Editing a nanobody against a DUF2383 domain-containing protein from Verrucomicrobiota

Target sequence: MSSTLTKEMKDMKDCIDACNSLLRGELSAIETYSMAIHTYVGEPEALALEKIRSEHIESANLLRQNVKAMGGEPDHNSGAWGTFAKTVQSTANMLGERTAINVLLQGEEHGRNSYNAALENDDVMPECKELISSILLPRILRHIAVLETLGVPAN

Starting nanobody, numbered sequentially along the chain: QVQLVESGGGVVQTGDSLMLSCTVSGHTLEKLIMGWFRQTPRKQREFVAAIGTGIDFPIYGNSVKGRFTVSRDNAKNMVYLRMNSLKPEDTAVYFCAVLALDDDEELTNSEENYWGQGTQVTVSS

Backbone model:
Amino acid sequence: MSSTLTKEMKDMKDCIDACNSLLRGELSAIETYSMAIHTYVGEPEALALEKIRSEHIESANLLRQNVKAMGGEPDHNSGAWGTFAKTVQSTANMLGERTAINVLLQGEEHGRNSYNAALENDDVMPECKELISSILLPRILRHIAVLETLGVPAN
Amino acid sequence: QVQLVESGGGVVQTGDSLMLSCTVSGHTLEKLIMGWFRQTPRKQREFVAAIGTGIDFPIYGNSVKGRFTVSRDNAKNMVYLRMNSLKPEDTAVYFCAVLALDDDEELTNSEENYWGQGTQVTVSS
């Protein structure tokens, strides 16, 4: 096996690992929005949250496809991100719906920061960076804008 | 049985900093998702901060984001709340709480509602 092939396999593994980290974040977002939507059953906010969850489902699918295309195995669960979903549930149950929106917003801001870090990560391949910059990150930014509107008190 | 004891409260001036501590006993902190809440006499209990296990990021209430920092020290079984740029509206009794157990099992009985006795923070104008 040439040293060039071994280096390319290591570089691919590092990119796979970075993309799986982003995938785990998207899986956690799906879990978190699923819980938050139950809090808003029958409320206008539920429609906006359902749309955002659907976009996270699509983003997870795109990351999964990207990991498979690199020859990796996509992660199936959110891993360390599971704490976020439980925190949203506890917050919604104890304090009410407006606090849950703020928690969702902080999760999206964390996701934005993760995508920005991936764009600066030399281990992430150009094809993955194109997916992030053209689709995934713009979605996160739109989610943040929507949640900021939902969290503003009526005058 | 889990016991939570808050400390570090007191009377301070607007703009001051204060650090609250929560000592956890009866359970290792490593698997507990922990939170800070605050209460004034006429309002519902307000969410202040939460911190998960491992390397998860902390979560803050909107009124304290950017000013407060939550952290944990698993070796000492302690959770901290650093409060900077304090305002009179931060005056409250601050409670440490167990929010959940992070191992795919729910806490049994009432552990999810385990609360400390609280520590008073008063911020003068």

All structures here were computed, and every statement about binding is a prediction from a modeled interface, not a measurement.

1. The first round put tryptophan in place of Ile33 (CDR1) and glutamate in place of Leu101 (CDR3). Predicted binding was reduced relative to the starting design, which remained the incumbent. Ile33 had rested against target Thr83 and Lys86, and the backbone of Leu101 had hydrogen-bonded to that lysine. Tryptophan may have been too bulky, but the variant could not be placed reliably.

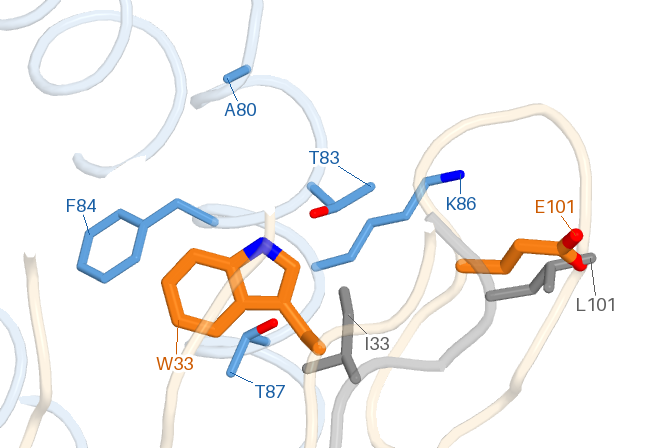
Trp33 and Glu101 near target Thr83, Lys86 and Thr87, with old side chains gray, new ones orange and target residues blue. The close-ups each come from a single predicted structure, whose polar contacts are dashed; only those that persist from model to model count as bonds in the text.

2. With tyrosine in place of Gly52 (CDR2) and glycine in place of Leu99 (CDR3), the predicted effect was negative. The original residues had only grazed target Thr83 and Ser90, respectively. No dependable binding geometry emerged, and those slight contacts left the result unexplained.

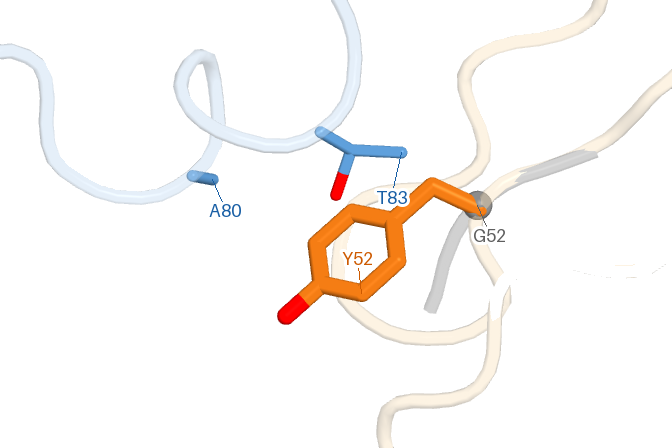
Tyr52, laid onto the earlier pose, near target Ala80 and Thr83.

3. Tyrosine in place of Phe57 (CDR2), with arginine in place of Asp103 (CDR3), was expected to reduce affinity. Phe57 had nestled among target Trp81, Phe84, Gly107 and His110, while Asp103 had brushed target Lys86. A buried hydroxyl or repulsion from the lysine could have been costly, though the variant's placement was uncertain.

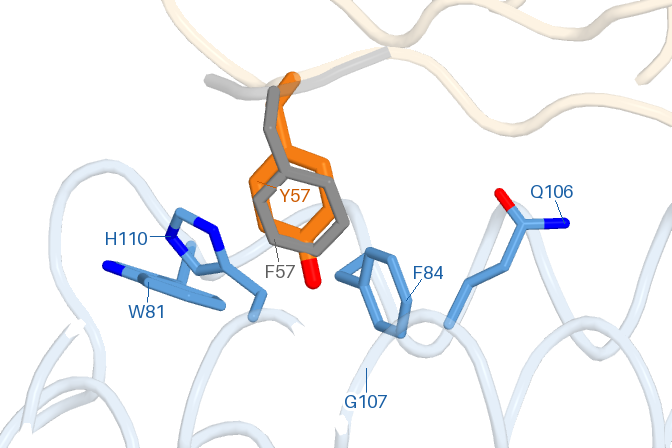
Tyr57 near target Trp81, Phe84 and His110.

4. Two CDR2 edits followed, glutamate in place of Ala50 and glutamine in place of Pro58. Predicted binding was reduced. The alanine had lain at the edge of target Thr87, and the proline near target Gln106. Burying a charge or loosening the loop might have hurt, but there was no trustworthy pose to check.

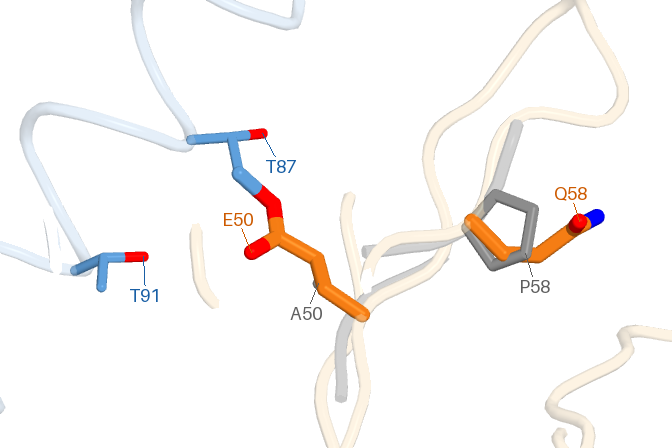
Glu50 and Gln58, with target Thr87 and Thr91.

5. For leucine in place of Phe57 and aspartate in place of Ile59 (CDR2), the predicted effect was negative. Ile59 had pressed against target Phe84, Thr87, Val103 and Gln106, a partly nonpolar surface probably ill suited to a carboxylate. The aromatic ring at binder position 57 was also gone, and the complex could not be modeled with confidence.

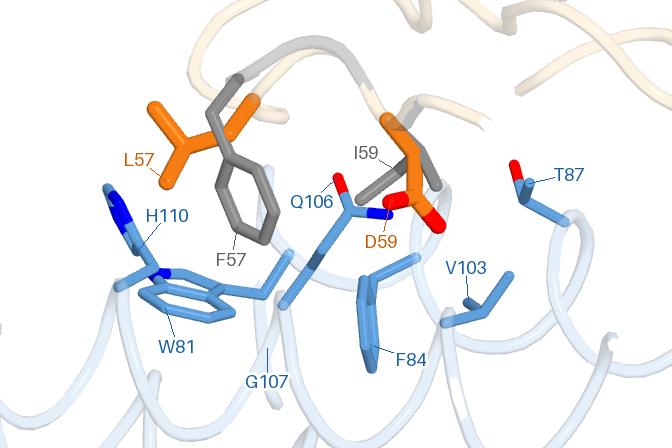
Leu57 and Asp59, laid onto the earlier pose, near target Trp81, Phe84 and Val103.

6. Serine in place of both Gly52 and Asp102 (CDR3) left predicted binding essentially unchanged, and the incumbent stayed. Asp102 had hydrogen-bonded to target Thr83 and formed a salt bridge with target Lys86; Ser102 merely skimmed them, as Ser52 did target Thr83 and Thr87. New contacts, including binder Ile55 against target Trp81, may have compensated.

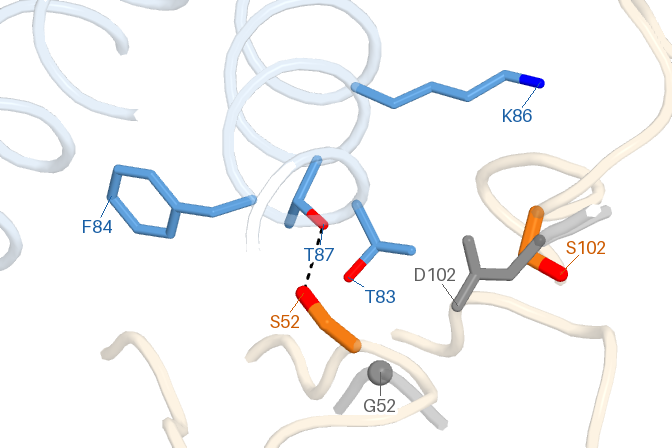
Ser52 and Ser102 near target Thr83, Lys86 and Thr87.

7. This round put arginine in place of Ala100 (CDR3) and valine in place of Asp102. Predicted binding was greatly improved, and the variant became the incumbent. Arg100 lay against target Thr87, whereas the alanine had had no steady partner; Val102 gave up the aspartate's polar bonds and only grazed target Thr83. The nanobody shifted, bringing its Ile33 onto target Phe84 and Thr87, and its Phe37 from target Met94 to Thr91. This reseating may have outweighed the lost salt bridge, though neither edit could be credited alone.

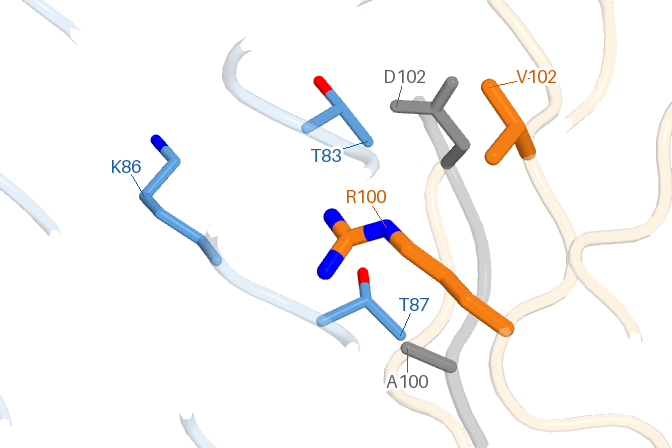
Arg100 and Val102 near target Thr83, Lys86 and Thr87.

8. Glutamine in place of Ile33 and histidine in place of Ile59 were expected to reduce affinity sharply. Both isoleucines had met target Phe84, with Ile59 also covering target Val88, Val103 and Gln106. Polar replacements plausibly suited this greasy patch poorly, although no reliable pose was found.

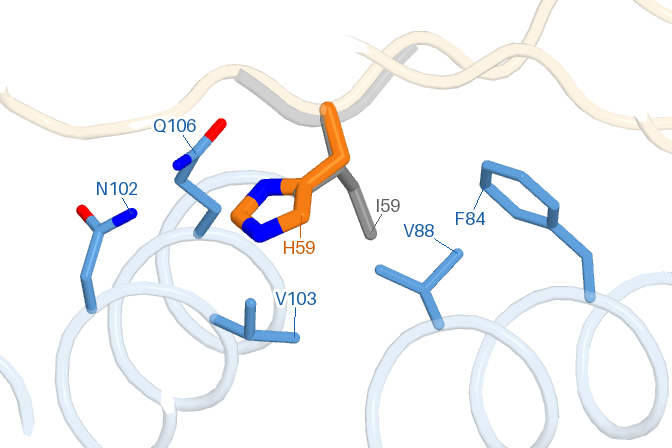
His59, laid onto the earlier pose, near target Phe84, Val88 and Val103.

9. With arginine in place of Leu107 and proline in place of Glu111, both in CDR3, the predicted effect was positive, and both edits were carried forward. Neither position touched the target steadily before or after. Binder Phe37 gained contact with target Leu95, so an indirect effect through loop shape was possible, but the contacts did not establish the cause.

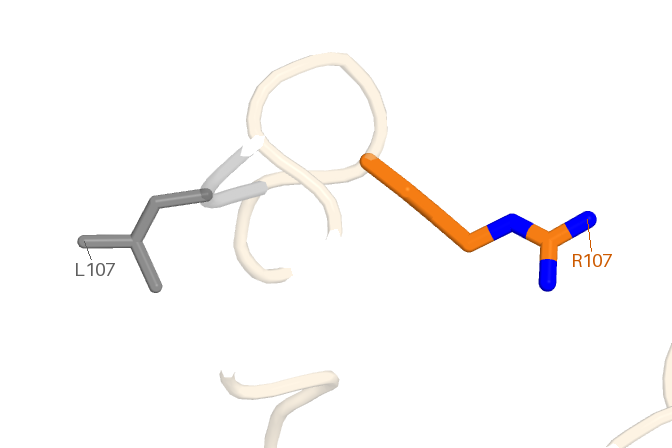
Arg107, with the old binder laid onto the new pose and no target residue near enough to draw.

10. Next came leucine in place of both Ile33 and Phe57, and aspartate in place of Gly52. Predicted binding was greatly reduced. The pose moved: Leu33 lost target Thr83, and Leu57 kept target Trp81 and His110 but not Gln106 and Glu109. Asp52 sat against target Phe84, probably a poor partner for a negative charge.

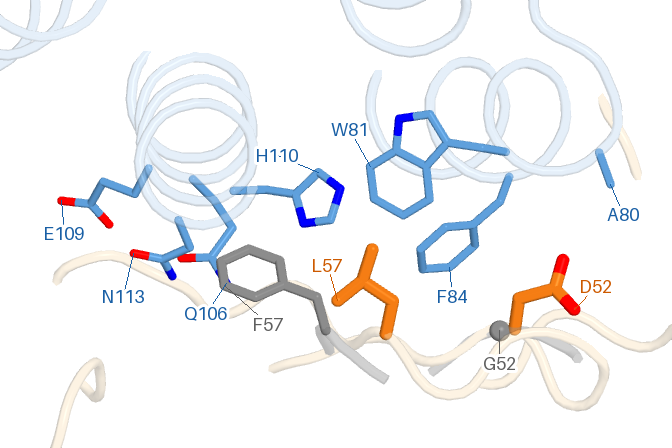
Leu57 and Asp52 near target Trp81, Phe84 and His110.

11. Valine in place of Ile33, serine in place of Gly52 and proline in place of Leu101 were expected to enhance affinity, and the variant became the incumbent. Val33 kept target Phe84 and Thr87 while releasing Thr83. Ser52 settled against the same phenylalanine, which glycine had hardly reached, and Pro101 brushed the target's Thr87. Binder Leu99 and Val102 gained target Val88 and Lys86, respectively, while Arg100 left target Thr87. Compact side chains may have allowed a snugger fit, though serine had brought no net gain in round 6.

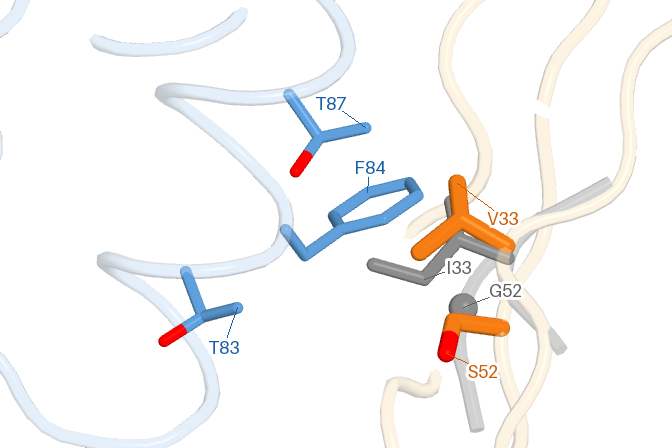
Val33 and Ser52 near target Thr83, Phe84 and Thr87.

12. For arginine in place of Ser52, tryptophan in place of Phe57 and valine in place of Pro101, the predicted effect was strongly negative. Arg52 still met target Phe84, but Trp57 lost target Gln106 and Glu109, and Val101 had no steady contact. The larger residues may have displaced the framework, since binder Phe47 left target Thr99 and binder Glu46 approached the like-charged target Glu97.

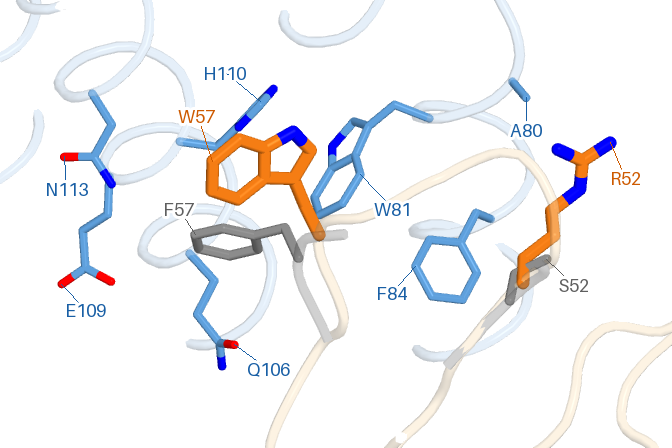
Trp57 and Arg52 near target Trp81, Phe84 and His110.

13. Predicted binding was about unchanged by glutamate in place of Asp104 (CDR3) and valine in place of Pro111, and neither was kept. Both positions had lacked steady contacts. Val111 now leaned on target Ser90, while Glu104 neared the like-charged target Glu31; the effects may have canceled, or both been small.

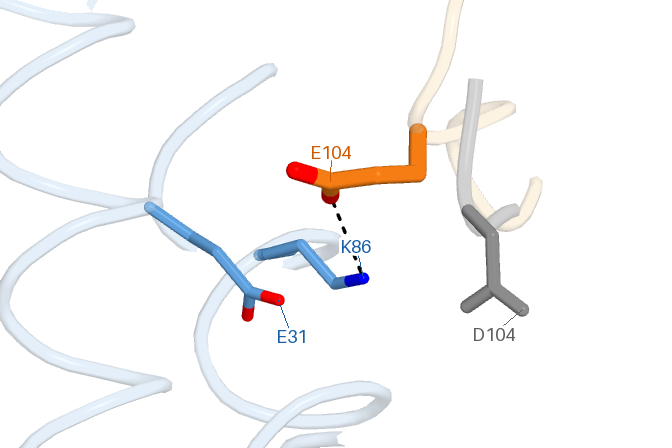
Glu104 with target Glu31 and Lys86.

14. Glycine in place of Ile55 (CDR2), with leucine in place of Pro101, was expected to reduce affinity substantially. Ile55 had covered target Ala80, Trp81 and Phe84, and neither new residue held a steady contact. Binder Phe57 moved toward target Phe84 and away from Gln106 and Glu109. Lost hydrophobic cover was a likely cause, though removing the proline may have contributed.

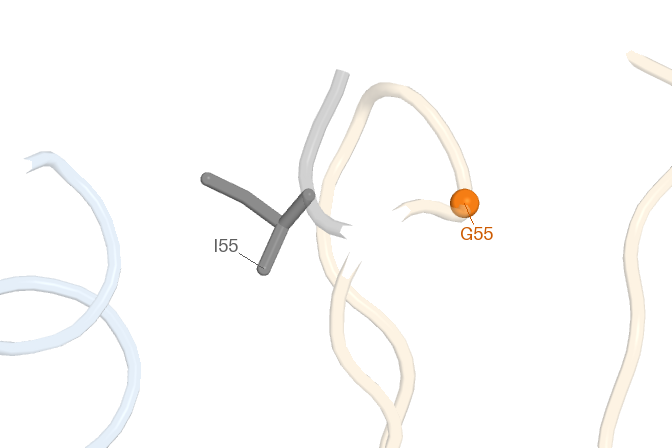
Gly55, with the old binder laid onto the new pose and no target residue near enough to draw.

15. With proline in place of Val33 and lysine in place of Leu99, predicted binding was sharply reduced. Val33 had rested on target Phe84 and Thr87, and Leu99 on target Val88. Proline could have distorted the backbone and lysine buried a charge, but the variant's position on the target was unresolved.

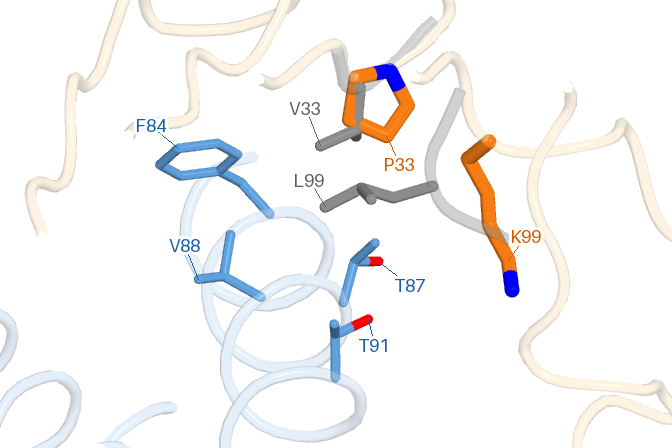
Lys99 and Pro33, laid onto the earlier pose, near target Phe84, Thr87 and Val88.

16. Leucine in place of Phe57 and valine in place of Ile59 had a strongly negative predicted effect. Leu57 only skimmed target Trp81 and Phe84, while Val59 gained Trp81 but lost target Val88 and Val103. The backbone hydrogen bond from binder Tyr60 to target Asn102 also disappeared. Hydrophobic character was apparently insufficient without the right size and shape.

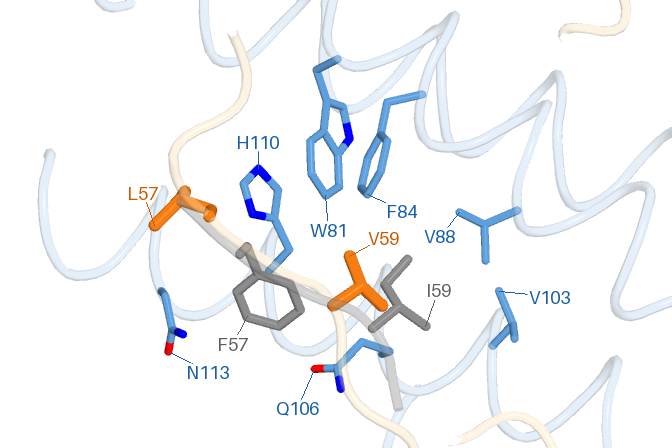
Val59 and Leu57 near target Trp81, Phe84 and Val103.

The best design was the incumbent from round 11, carrying Val33, Ser52, Arg100, Pro101, Val102, Arg107 and Pro111. Its predicted binding was greatly improved over the start, and its interface was modeled with confidence.

Final sequence: QVQLVESGGGVVQTGDSLMLSCTVSGHTLEKLVMGWFRQTPRKQREFVAAISTGIDFPIYGNSVKGRFTVSRDNAKNMVYLRMNSLKPEDTAVYFCAVLRPVDDEERTNSPENYWGQGTQVTVSS

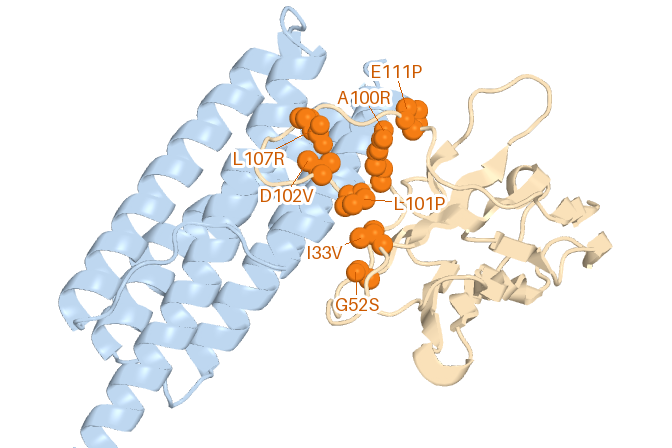
The final complex, with the target pale blue, the binder pale orange and side chains that differ from the start as orange spheres.

The predictions favored close nonpolar cover of the target's helical surface around Trp81, Phe84, Val88 and Val103. On the binder, that meant isoleucine at 55 and 59, phenylalanine at 57 and leucine at 99, with compact Val33, Ala50 and Ser52 around target Phe84. The framework extended the interface: Phe37 and Phe47 covered target Thr91, Leu95, Val88 and Thr99, Gln44 hydrogen-bonded to the backbone of target Leu95, Tyr60 and Asn62 did so with target Asn102, and Lys65 paired with target Glu109. A salt bridge to target Lys86 appeared dispensable, with binder Val102 resting there instead.

The predictions disfavored variants with bulky or charged residues at binder positions 50 and 52, tryptophan, glutamine, leucine or proline at 33, glycine at 55, and every tested replacement of Phe57, Ile59, Leu99 or Pro101. Because edits were always combined, these preferences remained inferences about individual positions.